Reading a minibinder interface, substitution by substitution

A leucine sits in a loop between two short strands, a hydrophobic foothold on a largely polar and charged surface. That surface belongs to our target, 2-amino-4-hydroxy-6-hydroxymethyldihydropteridine pyrophosphokinase from Acidobacteriota, an enzyme of folate biosynthesis. Nothing here is measured in a laboratory: every structure and every effect on binding is a computational prediction.

The target sequence: MGLAAIALGSNLPSQFGDRADNLHEAIRRLRGYGEVEAVSSFHDTEPVGYTDQPRFLNGALLLKTALSPLELMRVLLAIEQEMGRERVIAKGPRVIDLDLLFYGNHVSNTLELTLPHPEMQNRRFVLEPLTEIAADWVHPVLGISVGEMLRRLGQ

The starting binder, a helical protein of 68 residues: MTPAEELIELAETSDDLGELRRFLEEFRESQGREKLDQLRGELGKMAQRRYADRPDFIEFLRRVFEAQ

Structure prediction before any mutation:
């Protein structure tokens, strides 16, 4: 059994409903792969960059699972694909983003699995919800807690 | 265009493993390890999301990163 931290995001409606409905559906699917130990509140955030696009709804959760880190990464990708709209001709937008942030203290640097998430320390929309449920979790490479990462980003 | 987008475009038009590895080596030397880790993560997600139906292309990309 391992404990994973997962980031969730949505900026498009779907057949499941609005952005919040998409996050709830993703969480429902993740319960099939373990016990959801905690879920953050959902944060309405501006998109990063200058391009006009819909606002994001972002959250984080903790999942206790028997899946290996690589198996869990594959499940996250499969859930994203299953919830997304099937394209006939071309790739379309995805209604859900699921990012593996932590899996215990595992470190992996392969193309298939880069863990911890290599950009989480720079993403306020990840760290704010994650701090609600895992502020004391120490990044195994950086050696600082989630709460400290958020504090440094604000500075 | 991001560095991950540049690398994947190069990989789509070139089968020269050495050329792609040189791109990464130059990137690592100029940008550092944290940026290389970010490039690897972004490229891995792009590859799995966009090229799931091309396992030979994903394997080629994996080989590009084997020495890194």
């Amino acid at each position: 059994m391992g404990l994973a931290a997962i980031a969730l995001g949505s900026n498009l409606p779907s057949q499941f409903g609005d952005r919040a409905d998409n996050l709830h559906e993703a969480i429902r699917r993740l319960r099939g792969y373990g016990e959801v130990e905690a879920v953050s509140s959902f944060h309405d955030t501006e998109p990063v960059g200058y391009t006009d696009q819909p606002r994001f709804l972002n959250g984080a959760l903790l999942l206790k699972t028997a899946l290996s880190p690589l198996e869990l990464m594959r499940v996250l990708l499969a859930i994203e694909q299953e919830m997304g709209r099937e394209r006939v001709i071309a790739k379309g937008p995805r209604v859900i983003d699921l990012d593996l942030l932590f899996y215990g203290n595992h470190v992996s640097n392969t193309l298939e699995l880069t863990l911890p998430h290599p950009e989480m320390q720079n993403r306020r929309f990840v760290l704010e919800p994650l701090t609600e449920i895992a502020a004391d979790w120490v990044h195994p490479v950086l050696g600082i807690s989630v709460g400290e990462m958020l504090r440094r980003l604000g500075q | 265009m991001t560095p991950a987008e540049e690398l994947i475009e190069l990989a789509e038009t070139s089968d020269d493993l050495g050329e792609l590895r040189r791109f990464l080596e130059e990137f690592r030397e100029s940008q550092g390890r944290e940026k290389l880790d970010q490039l690897r993560g972004e490229l891995g997600k792009m590859a799995q999301r966009r090229y799931a139906d091309r396992p030979d292309f994903i394997e080629f990309l994996r080989r590009v990163f084997e020495a890194q």

The binder initially meets the target through its third and fourth helices. The leucine is target L111, and the site extends to the loop holding P118 and E119 and to an acidic patch formed by E80, D97 and D99. A script chooses the substitutions, all of them in the binder. Each variant is compared with the parent sequence, meaning the best design so far.

1. What does R40W, in the binder's third helix, do? Result: the variant is a much poorer predicted binder. In the parent sequence, R40 lies against target N109, T110 and L111 and hydrogen-bonds to the backbone of N109. With tryptophan, no reliable complex emerges. Arginine offers a flexible stem for packing and a tip rich in hydrogen-bond donors, a combination that a rigid ring system probably cannot reproduce here. The starting design remains the parent sequence.

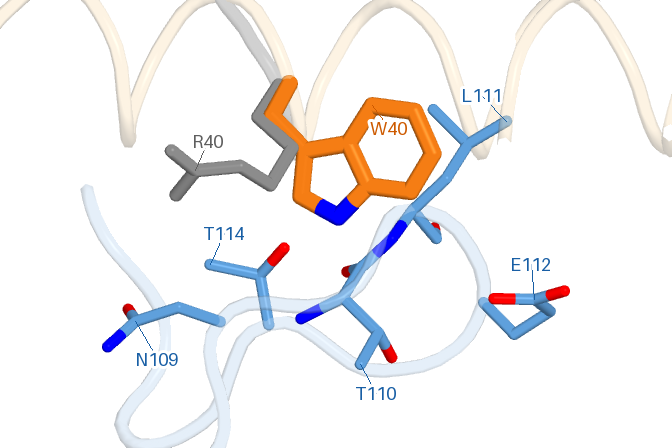
R40W beside target N109, T110, L111, E112 and T114, with the variant laid onto the earlier pose; in the close-ups, the old side chain is gray, the new one orange and the target's residues blue. These views use one predicted model apiece and draw its polar contacts as dashes; some don't hold up in repeat predictions, and the text doesn't count them.

2. What follows from reversing a charge in the same helix with R49E? Result: this is a far poorer predicted binder, and it is dropped. R49 forms salt bridges with target E80 and D97, while packing against the like-charged R94. The variant has no trustworthy pose to inspect, but a likely difficulty is that glutamate brings negative charge to an already acidic patch.

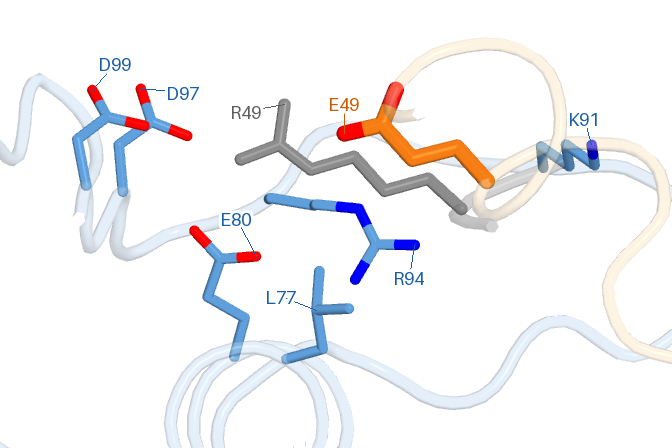
R49E, laid onto the earlier pose, among target L77, E80, K91, R94, D97 and D99.

3. How does F65I, in the fourth helix, fare? Result: it makes a much poorer predicted binder, so F65 stays. The phenylalanine rests on target L111, and with isoleucine the binder's placement becomes uncertain. Both side chains are hydrophobic, which suggests that shape matters: a broad, flat ring may cover the leucine in a way that a shorter, branched chain cannot.

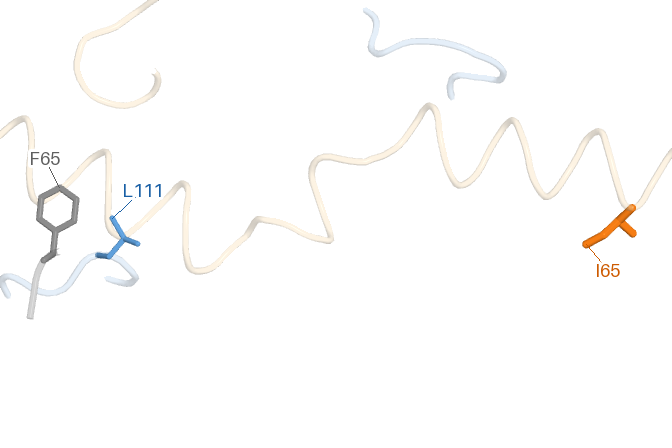
F65I and target L111, with the variant laid onto the earlier pose.

4. What happens when E34L in the third helix accompanies F65L in the fourth? Result: the pair gives a far poorer predicted binder and is discarded. E34 hydrogen-bonds to target Q121, which a leucine side chain cannot do, and F65L again takes the ring away from target L111. No dependable pose is found. Either substitution could be responsible, and since F65I is so costly alone, we cannot conclude that E34 is essential.

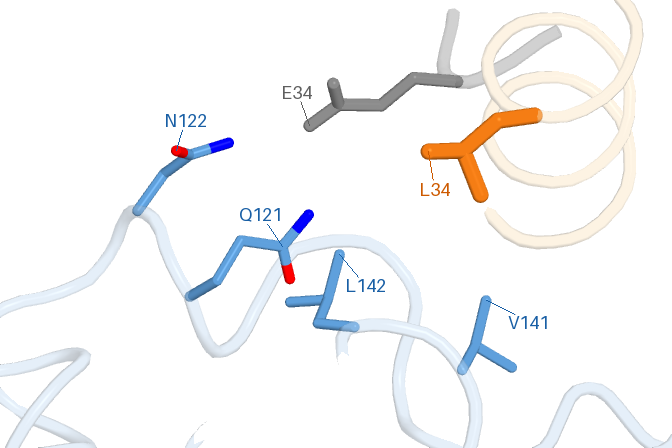
E34L with target Q121, N122, V141 and L142.

5. What is the effect of shortening a third-helix amide with Q38N? Result: the variant is a comparable predicted binder, and the parent sequence is unchanged. Q38 packs against target P118 and E119 and hydrogen-bonds to the P118 backbone. Asparagine keeps only the packing on E119, and elsewhere the salt bridge between binder R49 and target D97 disappears. The lost contacts appear dispensable in this setting.

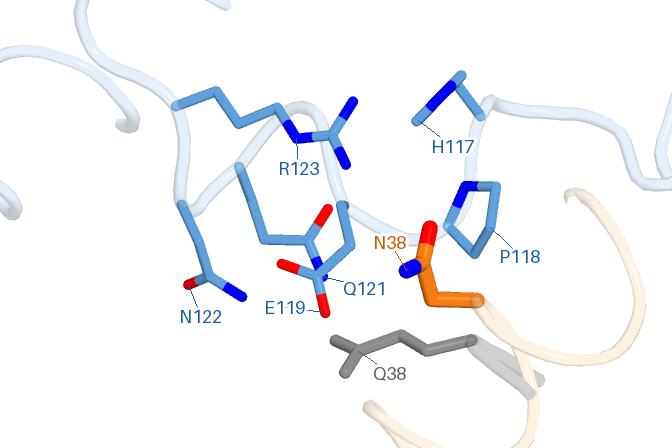
Q38N near target H117, P118, E119, Q121, N122 and R123.

6. And what about Q38W at the same position? Result: tryptophan makes a poorer predicted binder and is not kept. Where glutamine fits against target P118 and E119, the variant has no well-defined docking. Asparagine also gives up the backbone hydrogen bond, at no evident cost, so the more plausible trouble is the bulk of the ring beside this loop.

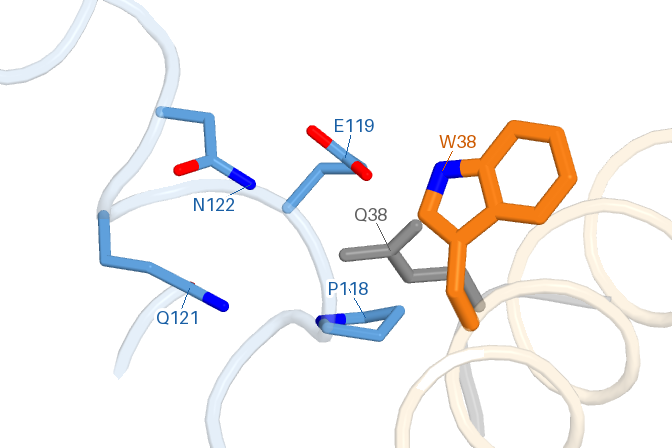
Q38W near target P118, E119, Q121 and N122.

7. Where does G41A, adding a methyl group to the third helix, take us? Result: to a better predicted binder, which becomes the parent sequence. Glycine only grazes target T114 and P118, whereas alanine packs against both. Binder R40 gains a hydrogen bond to target T114, and binder K45 now touches target L77. There are losses too: binder Q48 gives up its hydrogen bond to the target E112 backbone, R62 its packing on E112, and R49 its salt bridge to D97. The methyl group probably fills a small gap, and alanine also favors a helix more than glycine does.

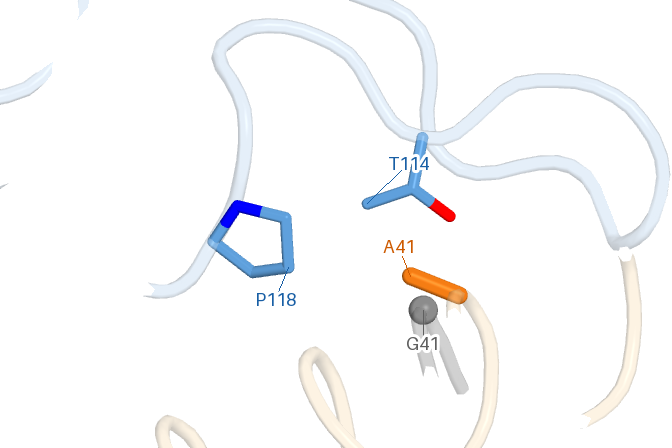
G41A facing target T114 and P118.

8. What does the neighboring charge reversal, E42R, bring? Result: the variant is a better predicted binder and is carried forward. E42 has no persistent contact in the parent sequence, though it lies close to target E119 in the starting design. Arginine forms a salt bridge with E119, despite approaching the positive target R123, and binder R62 regains its packing on target E112. Exchanging an acid for a base near E119 plausibly improves the local balance of charge.

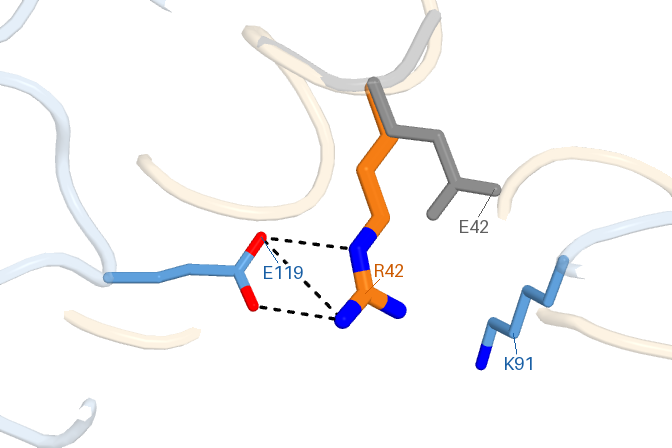
E42R with target K91 and E119.

9. How do R40E in the third helix and I58L in the fourth behave together? Result: they yield a much poorer predicted binder, and neither is retained. The binder moves to a different pose. R40 had been lying along target N109, T110 and L111, hydrogen-bonded to N109 and T114, while E40 packs and forms a salt bridge with target R87. Position 58 goes from brushing target L111 to brushing I89. Losing the arginine is the likelier cause, given R40W, but the substitutions are not separated. Notice that a new salt bridge need not signal progress.

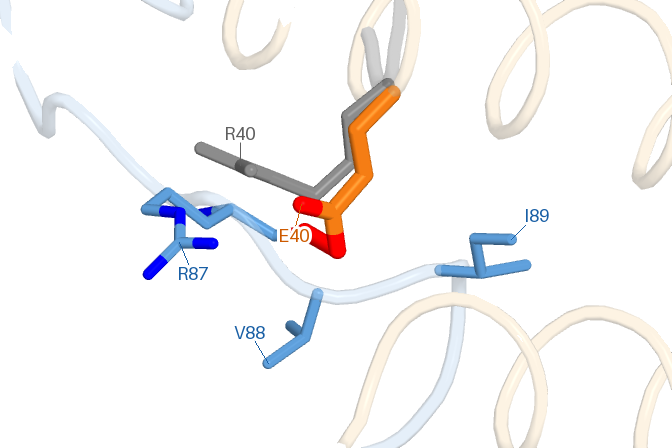
R40E with target R87, V88 and I89, the old binder laid onto the new pose.

10. What comes of exchanging one base for another with R42K? Result: lysine gives an equivalent predicted binder, so the parent sequence keeps arginine. The salt bridge to target E119 goes, and K42 finds no lasting partner. Binder L43 also loses its packing on target L111, and binder R62 its packing on E112. This refines our reading of E42R: the benefit may come from removing the acid or from nearby positive charge, rather than from a particular salt bridge.

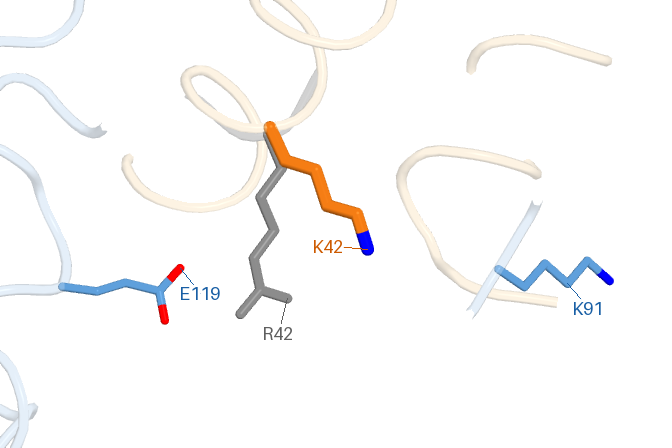
R42K with target K91 and E119.

11. How does the design respond to L43V, a smaller side chain in the third helix? Result: it is a better predicted binder, and V43 joins the parent sequence. Leucine and valine both pack against target L111, and no other contact changes, so the contacts do not explain the gain. A snugger fit is possible, but remains a guess.

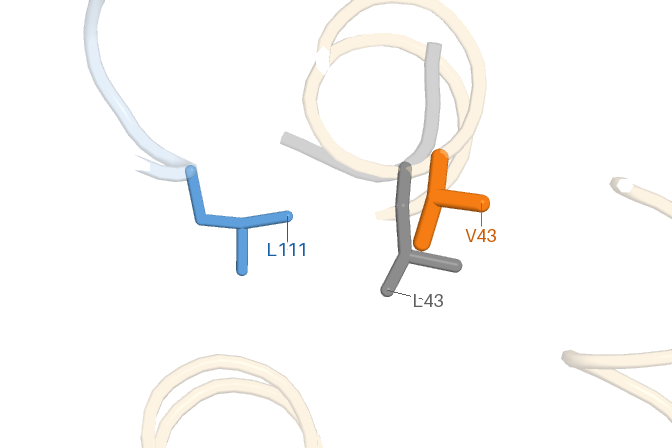
L43V beside target L111.

12. What does R33P do in the third helix? Result: proline makes this a poorer predicted binder, and it is set aside. Neither residue holds a stable contact with the target, yet binder R40 loses hydrogen bonds to the side chains of target N109 and T114. Proline restricts the backbone and lacks an amide hydrogen, so it may disturb the helix that presents much of the interface.

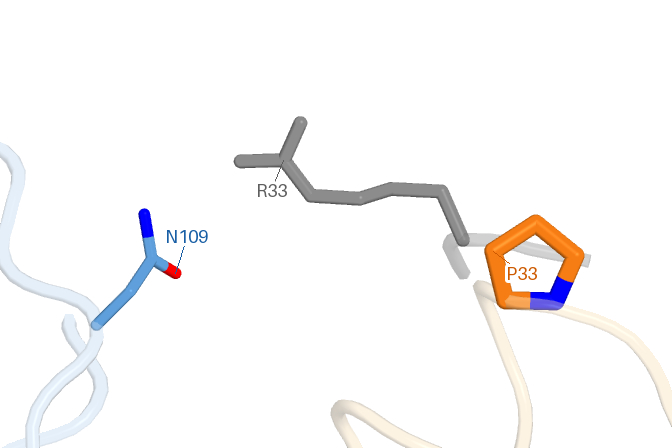
R33P with target N109.

13. What if Q38N is combined with R40S? Result: the combination is a far poorer predicted binder and goes no further. In the parent sequence, Q38 engages target P118 and E119, while R40 spans N109, T110, L111 and T114. The variant cannot be placed with any certainty. Q38N alone was neutral in an earlier parent sequence, so suspicion falls on serine, presumably too short to do the arginine's work.

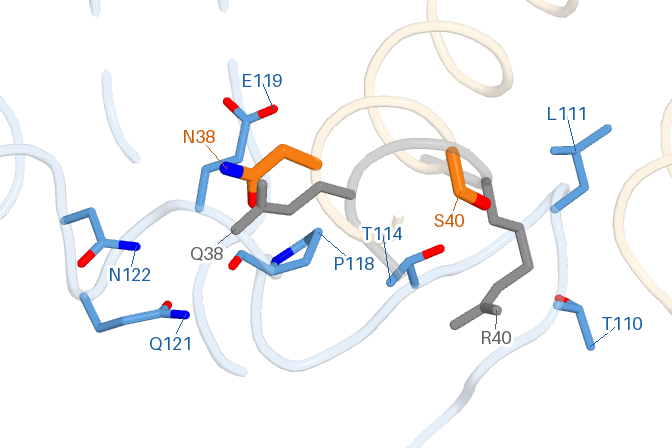
R40S and Q38N with target T110, L111, T114, P118, E119, Q121 and N122.

14. What is the consequence of neutralizing a third-helix acid with D37N? Result: the variant is neither a better nor a poorer predicted binder, and D37 stays. Both residues merely skim target N109, T114 and P118. Binder R40 loses the same side-chain hydrogen bonds as it does with R33P, this time without evident cost. Their loss alone is therefore unlikely to explain the proline result.

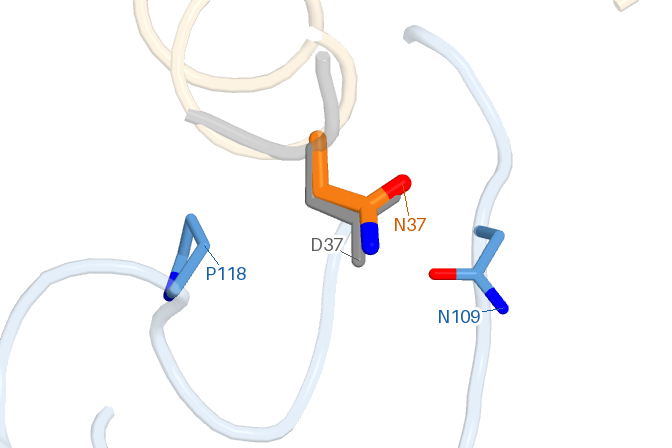
D37N near target N109 and P118.

15. What about E6R, over in the first helix? Result: this is a similar predicted binder, and the substitution is not adopted. Neither glutamate nor arginine makes a sustained contact with the target. A charge reversal this far from the interface seems to matter little.

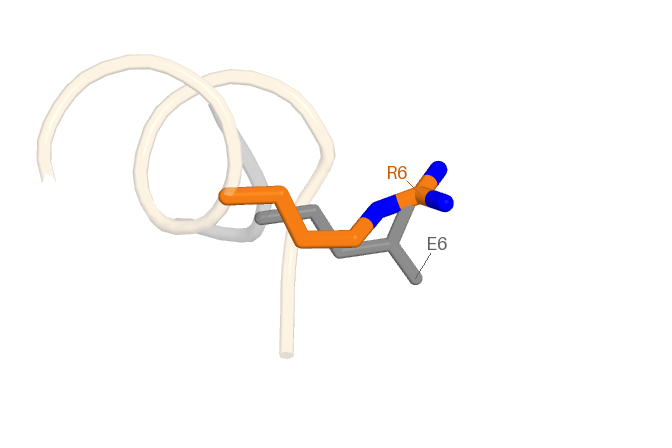
E6R, with no target residue close enough to be drawn.

16. How do R49A in the third helix and F60R in the fourth fare as a pair? Result: together they make a better predicted binder, and both enter the parent sequence. R49 had salt bridges with target E80 and D97 but sat near the like-charged R94. A49 gives up that arrangement and hydrogen-bonds through its backbone to target Q81. Position 60 has no consistent target contact before or after. Meanwhile binder Q48 gains packing on target E112, and binder R62 on L111. Neither substitution can take the credit alone. Still, the R49 salt bridges are dispensable here, which suggests that R49E suffers mainly from the acid it introduces.

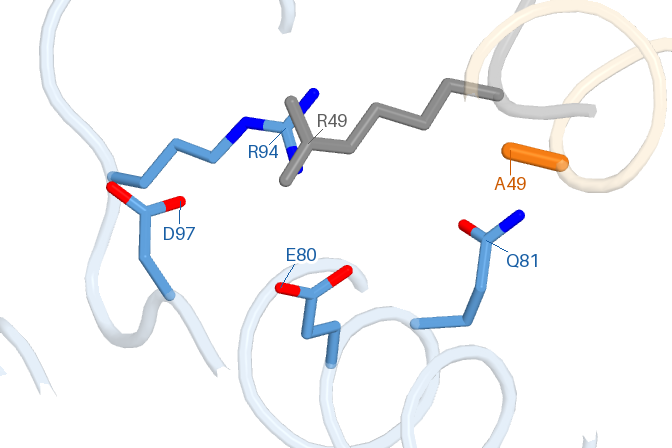
R49A with target E80, Q81, R94 and D97.

17. What does F65M do in the fourth helix? Result: methionine gives a much poorer predicted binder, and the parent sequence stands. The phenylalanine's packing on target L111 gives way to a complex with no settled pose. Methionine is long, flexible and hydrophobic, yet it fares badly just as isoleucine does, strengthening the inference that the ring's shape matters.

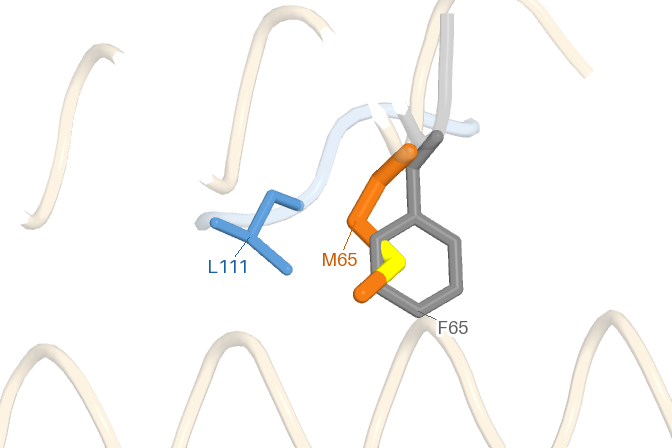
F65M and target L111, with the variant laid onto the earlier pose.

The best design overall comes from variant 16 and carries G41A, E42R, L43V, R49A and F60R. It is a much better predicted binder than the starting design, and its interface is modelled with confidence.

Its sequence: MTPAEELIELAETSDDLGELRRFLEEFRESQGREKLDQLRARVGKMAQARYADRPDFIERLRRVFEAQ

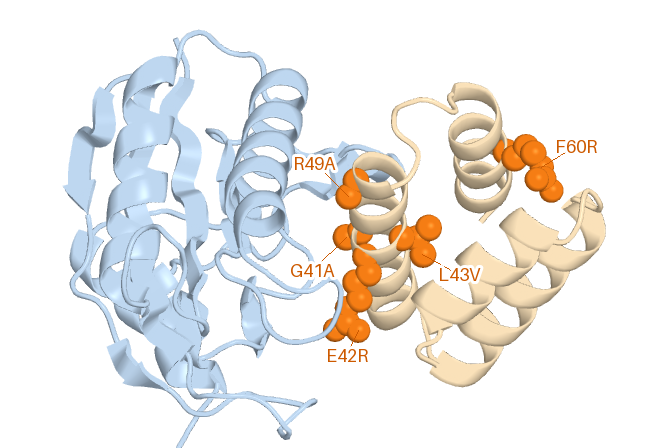
The whole final complex, with the target pale blue, the binder pale orange and the side chains that differ from the start as orange spheres.

So what does this target want from a binder? The predictions favor surrounding target L111 with phenylalanine at binder position 65, a compact hydrophobic residue such as valine at 43, and arginine at 40, which also hydrogen-bonds to target N109 and T114. Every variant that replaces F65 or R40 is a far poorer predicted binder. Binder R62 adds packing on L111 and a salt bridge to E112.

Along the target's P118 and E119 loop, the predictions favor alanine at binder position 41, a modest amide at 38 and a basic residue at 42. Near the acidic patch, binder K45 pairs with target E80 and D99, Q48 lies against L77 and E112, and alanine serves at 49, at least alongside R60. Binder E34 hydrogen-bonds to target Q121 and N122, though none of these supporting roles of E34, K45, Q48 or R62 is tested in isolation. The computed outcomes argue against tryptophan at 38 or 40, an acid at 42 or 49, proline at 33, and trading the ring at 65 for an aliphatic chain.